User: The target is a DUF695 domain-containing protein from Pseudomonas.

Target sequence: MSLELHLEADKRLTTALLGRLLEGLAGAEMAPASGGLQATFPSGLSLDNEDSNLEPEIRAEDRKGCDFAVGLRCYLRIKGPEPEGHSALDDLRRLLDSIAQNSEALFILSFQYESTLYWRDADGLHEA

Starting minibinder: VPPSGSLLEQMRRLQRRMLRAAGRYRREHGLPPVDEVTPEQVAALLARAERAGDEAAARALRFGLNYVRAEERWSR

This is the structural model for those sequences.
Amino acid sequence: MSLELHLEADKRLTTALLGRLLEGLAGAEMAPASGGLQATFPSGLSLDNEDSNLEPEIRAEDRKGCDFAVGLRCYLRIKGPEPEGHSALDDLRRLLDSIAQNSEALFILSFQYESTLYWRDADGLHEA
Amino acid sequence: VPPSGSLLEQMRRLQRRMLRAAGRYRREHGLPPVDEVTPEQVAALLARAERAGDEAAARALRFGLNYVRAEERWSR
Repeated sequence: MSLELHLEADKRLTTALLGRLLEGLAGAEMAPASGGLQATFPSGLSLDNEDSNLEPEIRAEDRKGCDFAVGLRCYLRIKGPEPEGHSALDDLRRLLDSIAQNSEALFILSFQYESTLYWRDADGLHEA
Repeated sequence: VPPSGSLLEQMRRLQRRMLRAAGRYRREHGLPPVDEVTPEQVAALLARAERAGDEAAARALRFGLNYVRAEERWSR
């Protein structure tokens, strides 16, 4: 049974930037996807982003004070058992660290839009 | 800092509970099983639960809706 996670970021995180950052992460494999990006990690973490038709309102219920307009939404899942030596949550954290280190993007990462796990504001990257 | 595995297992347990509950609400309202139900059908049931103020149903149905949408997304 897969776990569904949602990344909502402002316009500073573009599809092009996200693709470059994913290419720089160890183990991430990029795949062509109609209208956006798709990436998979050996840990069972996968990412797919929405290319268009964004609603700018943050959907996460626990916004942690975030109020930016959403310019990019990514859909992530964690599926299957984690192979020995791999962690989907570690891969997720490395991705979020990379975004934070290489952009000024504001973002929120939630489980099922219900529980906020990570968010980035002007003060930096935070975890719940 | 808690180990990553404990958070992952907490998310798995919560999701299993919510998806079982969502399935019960679907059956009680005559909706098809998860492999046949549409996101629109689940969203309509969610809206009904929200109008009724039934927060337990609404929470479960949000998980169910996101699950059905995700299955469509990852199948394309």

Expert: All structures and outcomes here are computed predictions, and none has been confirmed by experiment.

User: What does R73Y do to the binder?

Expert: R73, on binder helix 3, rests against target D48 and Y75. Predicted binding is stronger with tyrosine, so this mutant becomes the baseline. The new residue keeps both neighbours, reaches target E50, and hydrogen bonds to D48 and the backbone of N49. A ring with a hydroxyl probably suits this patch by combining packing with polar bonding. Elsewhere, binder M11 trades target L89 for L5 and L117.

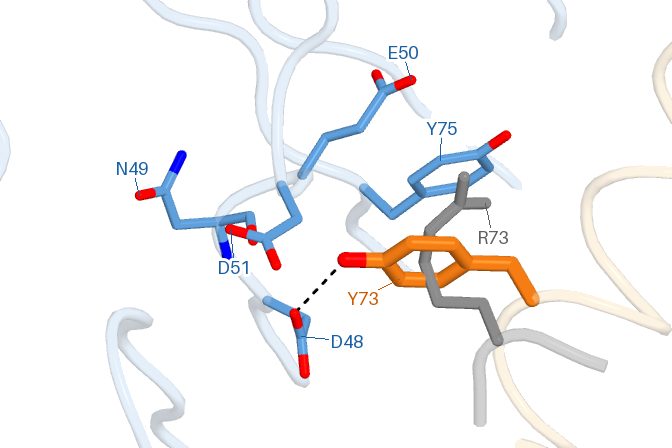
R73Y beside target D48, N49, E50 and Y75, with the old side chain gray, the new one orange and target residues blue. Dashes in these pictures mark polar contacts in a single prediction; the description keeps to bonds found in a majority of the models.

User: What about L7V on helix 1?

Expert: Binder L7 touches target L89. The modelled interface deteriorates sharply with valine, and the binder can no longer be placed reliably. Valine is shorter and less comfortable in a helix, either of which may matter.

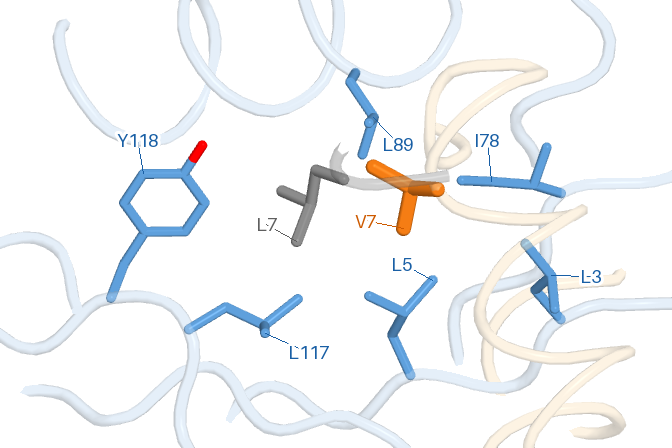
L7V overlaid on the baseline pose, near target L3, I78 and L89.

User: How does A70E fare?

Expert: A70, on binder helix 3, lies against target E4 and Y75. Glutamate is expected to hurt badly. No dependable complex emerges, plausibly because a larger, negative side chain is forced into a tight space beside the acidic E4.

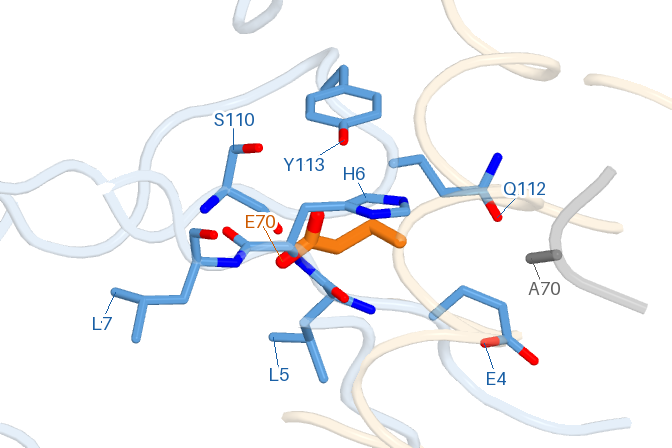
A70E overlaid on the baseline pose, near target E4, H6 and Q112.

User: And W74Q, near the end of that helix?

Expert: Binder W74 spans target strand residues S46 to D48 and Y75 to R77, and hydrogen bonds to E4. Predicted binding is much weaker with glutamine. It touches and bonds only to target R77, while binder Y73 loses its bond to target D48. The broad indole seems to cover a surface that a slim amide cannot.

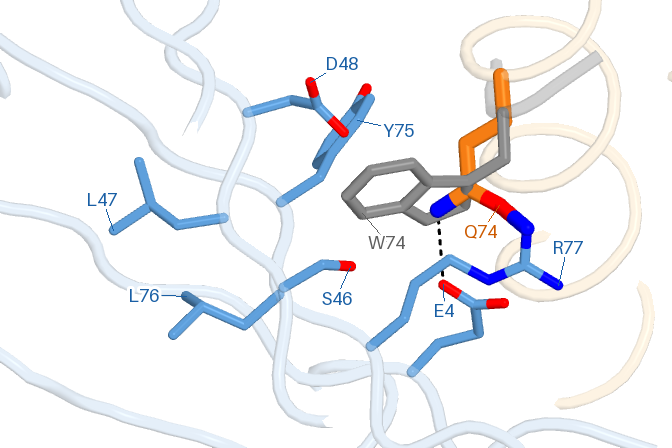
W74Q with target E4, S46 to D48 and Y75 to R77.

User: What happens with L8Y?

Expert: L8, on binder helix 1, nestles among target L3, I78 and L89. The mutation is expected to hurt greatly. Tyrosine keeps L3 and I78 but leaves L89 for target G80 and P81, and new hydrogen bonds form to target E82. Meanwhile binder M11 loses target L117, and binder F63 its backbone bond to target Q112. The bulkier ring may shift the binder out of its seat.

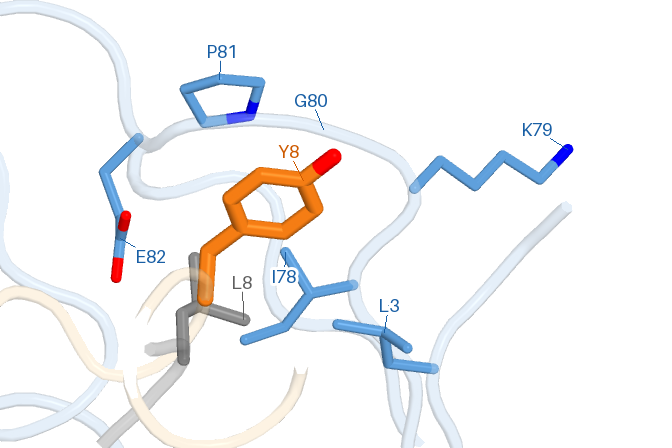
L8Y with the old binder overlaid on the new pose, near target L3 and I78 to E82.

User: What does E71Q change?

Expert: E71, on binder helix 3, hydrogen bonds to target S2 but sits near the similarly charged target E4. The modelled interface improves, making E71Q/R73Y the baseline. Glutamine bonds to both S2 and E4. The likely benefit is that an amide of nearly the same shape replaces repulsion with a hydrogen bond donor.

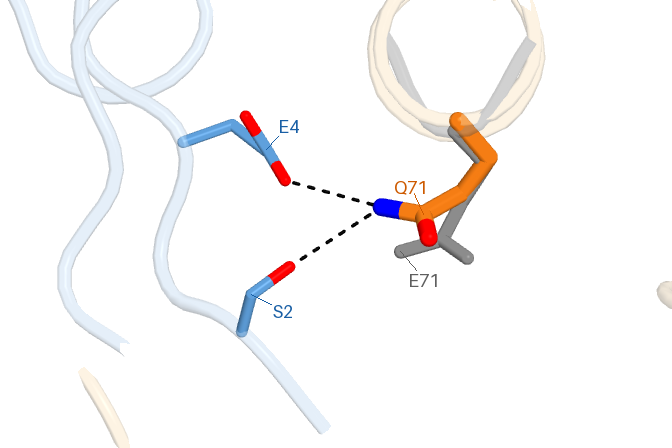
E71Q beside target S2 and E4.

User: What if Y73R now restores the arginine?

Expert: Binder Y73 contacts target D48, E50 and Y75, bonding to D48 and the N49 backbone. Predicted binding is weaker on reversal, so tyrosine stays. Arginine forms salt bridges with D48 and E50 and keeps the N49 bond, which suggests that the rigid ring's fit is worth more here than charge pairing.

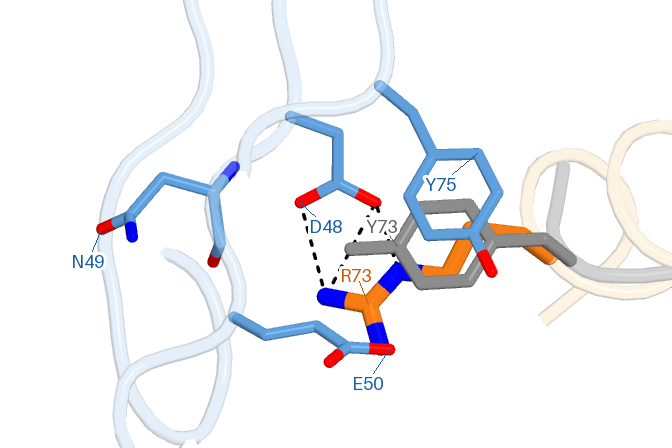
Y73R among target D48, N49, E50 and Y75.

User: How about M11L?

Expert: M11, on binder helix 1, reaches into a hydrophobic cluster of target L3, L5, F111 and L117. Predicted binding is essentially unchanged, and the baseline keeps methionine. Leucine misses L5 but meets the others, apparently filling the space well enough.

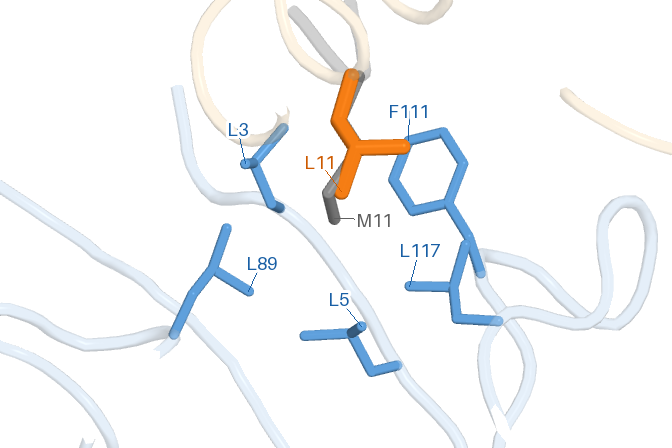
M11L among target L3, L5, F111 and L117.

User: What is the effect of N66P?

Expert: N66, on binder helix 3, hydrogen bonds to the backbone of target Q112. With proline the modelled interface deteriorates severely, leaving no trustworthy arrangement of the chains. Proline cannot donate that bond and probably distorts the helix too.

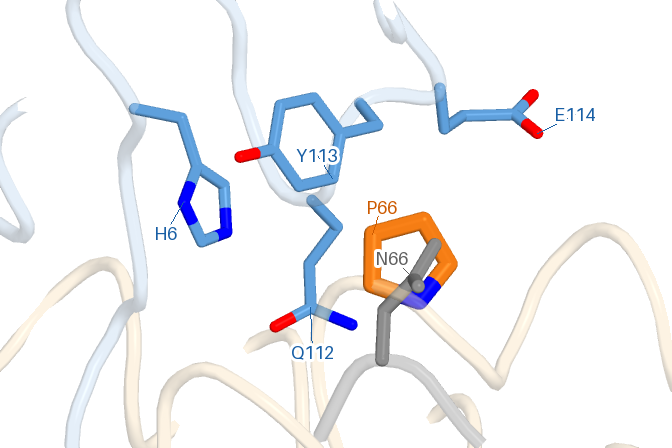
N66P overlaid on the baseline pose, near target Q112, Y113 and E114.

User: And L19M?

Expert: L19, on binder helix 1, only grazes target M1. Predicted binding holds level, so the mutation is not kept. Methionine settles more fully against M1, and binder N66 and Y67 gain packing with target Q112, but these additions seem to count for little.

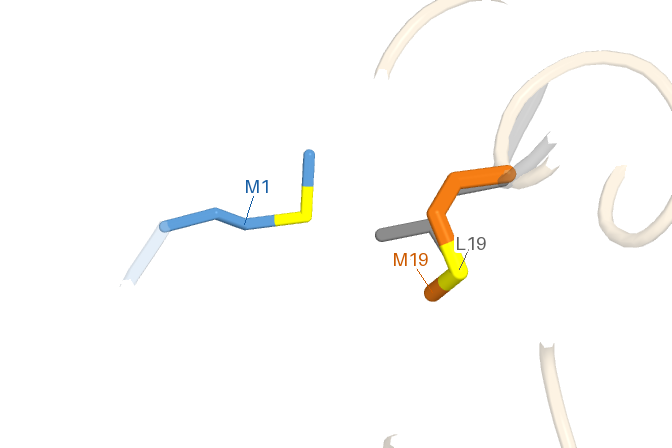
L19M beside target M1.

User: What does R62Y do?

Expert: R62, on binder helix 3, forms a salt bridge with target E61. This mutant's predicted binding is far weaker, and its position on the target is uncertain. Losing the charge pair is a likely cause, though the ring's bulk could contribute.

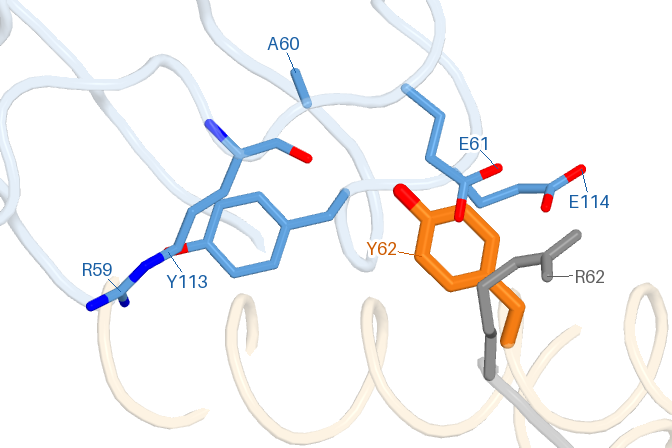
R62Y overlaid on the baseline pose, near target E61, Y113 and E114.

User: How does Y67V compare with the baseline?

Expert: Y67, on binder helix 3, leans on target M1. Valine is expected to hurt a great deal, and no reliable docking is found. That modest contact does not readily explain so large an effect; the ring might also support the binder's own fold.

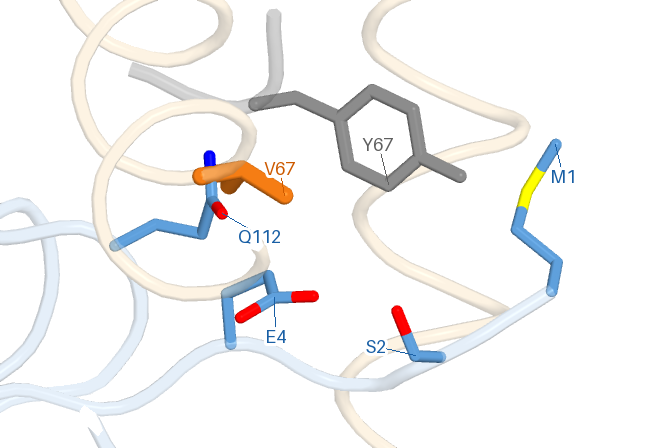
Y67V overlaid on the baseline pose, near target M1, S2, E4 and Q112.

User: Back on helix 1, what about M11S?

Expert: Binder M11 sits among target L3, L5, F111 and L117. The modelled interface deteriorates drastically with serine, and the binding geometry is unresolved. A small polar side chain would presumably leave this oily pocket unfilled.

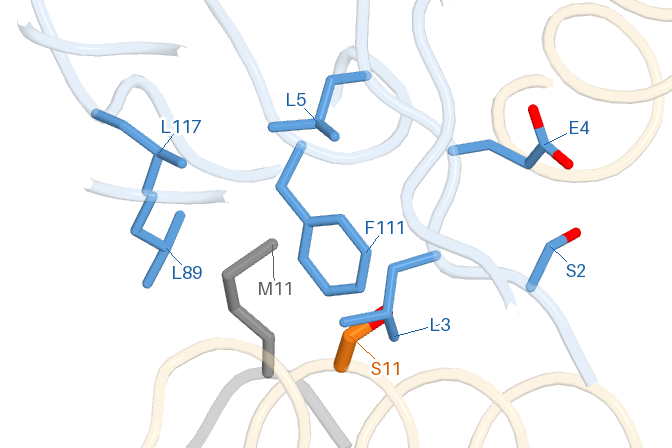
M11S overlaid on the baseline pose, near target L3, L5, F111 and L117.

User: And M11Q?

Expert: This replaces the same binder methionine in the same hydrophobic cluster. Predicted binding is again far weaker, with no credible placement. Glutamine is about as long as methionine, whereas the tolerated leucine is shorter, so nonpolar character appears to matter more than reach.

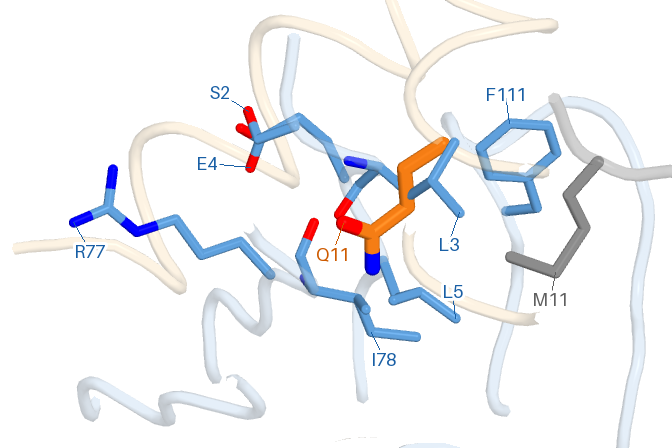
M11Q overlaid on the baseline pose, near target L3, L5, I78 and F111.

User: What comes of Q15Y?

Expert: Q15, on binder helix 1, touches target M1 and hydrogen bonds to the backbone of S2. Tyrosine is expected to hurt severely, and the complex is left poorly defined. The ring probably crowds the target's N-terminus without reproducing the amide's bond.

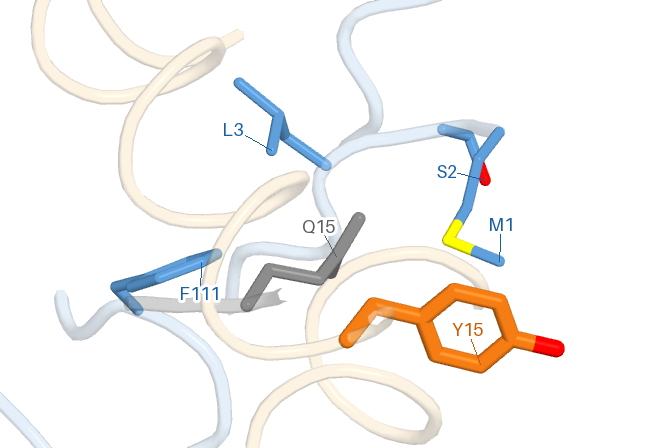
Q15Y overlaid on the baseline pose, near target M1, S2, L3 and F111.

User: What does N66D do?

Expert: Binder N66 offers its amide to the backbone of target Q112. Despite the similar shape, aspartate makes predicted binding much weaker and yields no dependable structure. Its side chain cannot donate a hydrogen bond, and its charge may be unwelcome near target E61.

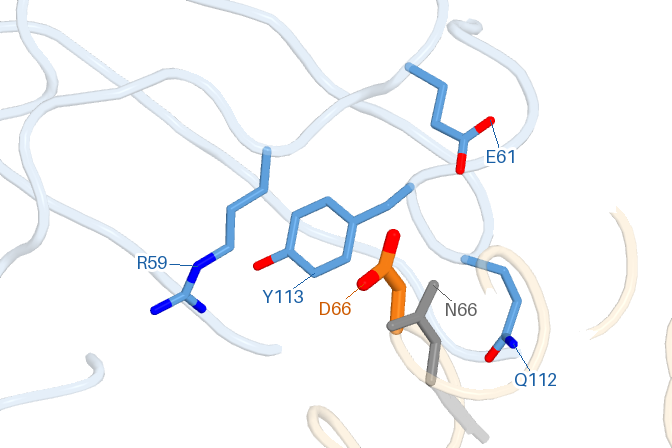
N66D overlaid on the baseline pose, near target E61, Q112 and Y113.

User: And N66M?

Expert: The starting point is again binder N66 bonded to the target Q112 backbone. The modelled interface deteriorates greatly, with no clear binding mode. Methionine is uncharged and favors helices, so the simplest explanation shared with proline and aspartate is loss of the amide's hydrogen bond.

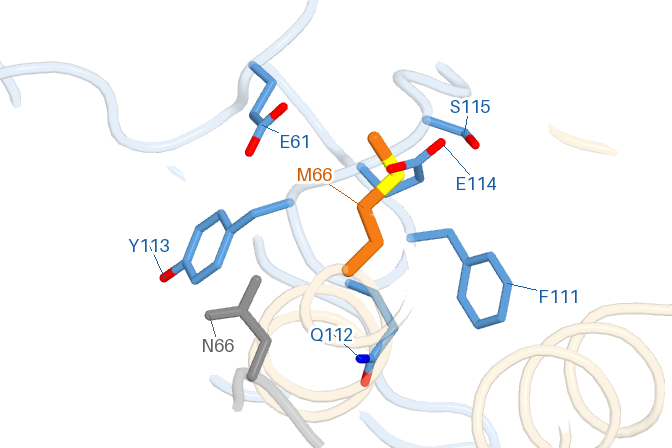
N66M overlaid on the baseline pose, near target E61 and F111 to S115.

User: How does R62N turn out?

Expert: Binder R62 pairs with target E61. Asparagine is expected to hurt heavily, and where the binder would sit is unclear. Since a small neutral residue fares as poorly as tyrosine, the long, positive side chain is probably what matters.

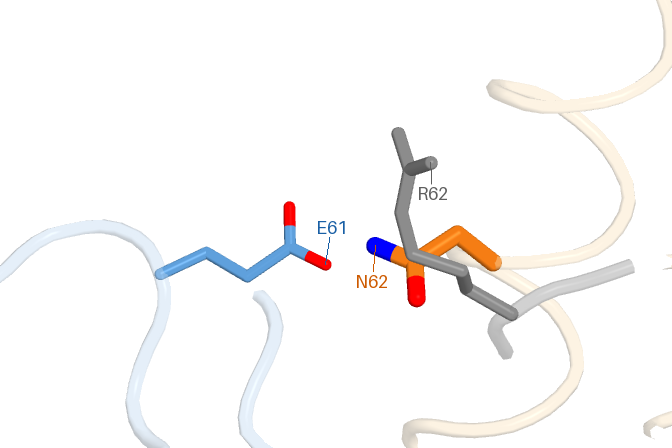
R62N overlaid on the baseline pose, near target E61.

User: What about F63S?

Expert: F63, on binder helix 3, lies across target F111, Q112 and E114, and its backbone bonds to Q112. Predicted binding is weaker with serine. It keeps the backbone bond and adds hydrogen bonds to Q112 and E114, but the ring's packing disappears, as does the salt bridge from binder R59 to target E114. The new bonds apparently do not repay those losses.

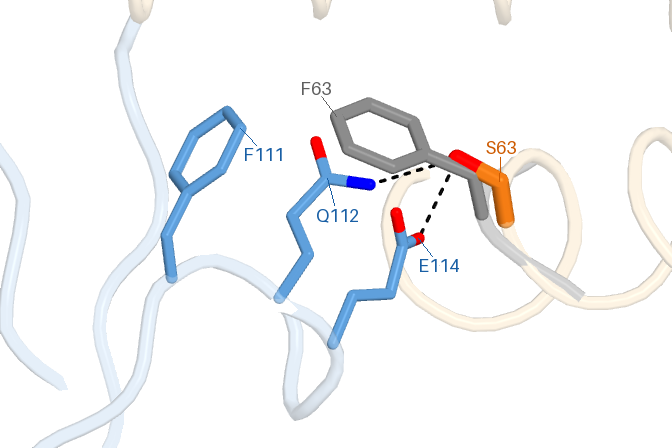
F63S beside target F111, Q112 and E114.

User: Which design is best overall?

Expert: E71Q/R73Y, which has stronger predicted binding than the starting binder and a confidently modelled interface.

Final sequence: VPPSGSLLEQMRRLQRRMLRAAGRYRREHGLPPVDEVTPEQVAALLARAERAGDEAAARALRFGLNYVRAQEYWSR

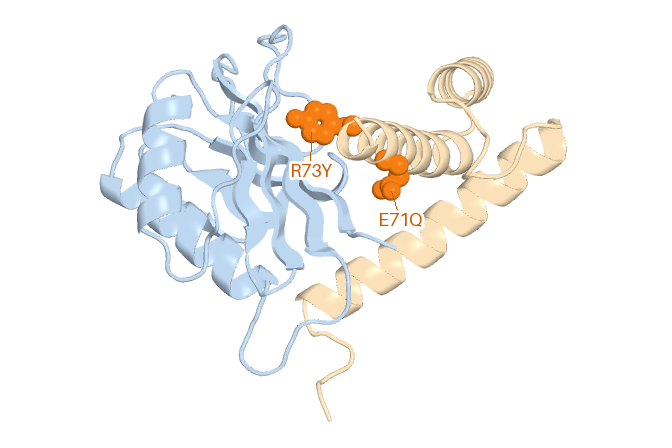
The final complex, with the target pale blue, the binder pale orange and the E71Q/R73Y side chains as orange spheres.

User: What does this target want from a binder?

Expert: On binder helix 1, the predictions favor nonpolar side chains against the target patch of L3, L5, I78, L89, F111 and L117: leucine at 7 and 8, and methionine or leucine at 11. On helix 3, they favor aromatic rings, with binder Y73 and W74 over the target strands around D48 and Y75, binder F63 against target F111, and binder Y67 by target M1.

The preferred polar contacts are specific. Binder Q15 and N66 supply amides to the target backbone at S2 and Q112, binder R62 supplies a positive charge to target E61, and neutral binder Q71 bonds to target S2 and E4. Binder position 19 accepts either leucine or methionine.

The predictions argue against acidic residues at binder positions 66, 70 and 71, with small alanine preferred at 70. They also disfavor polar residues at 11, tyrosine at 8 or 15, valine at 7, and loss of the N66 amide or the R62 charge. Giving up an interface ring is expected to hurt even when its replacement makes new hydrogen bonds or salt bridges.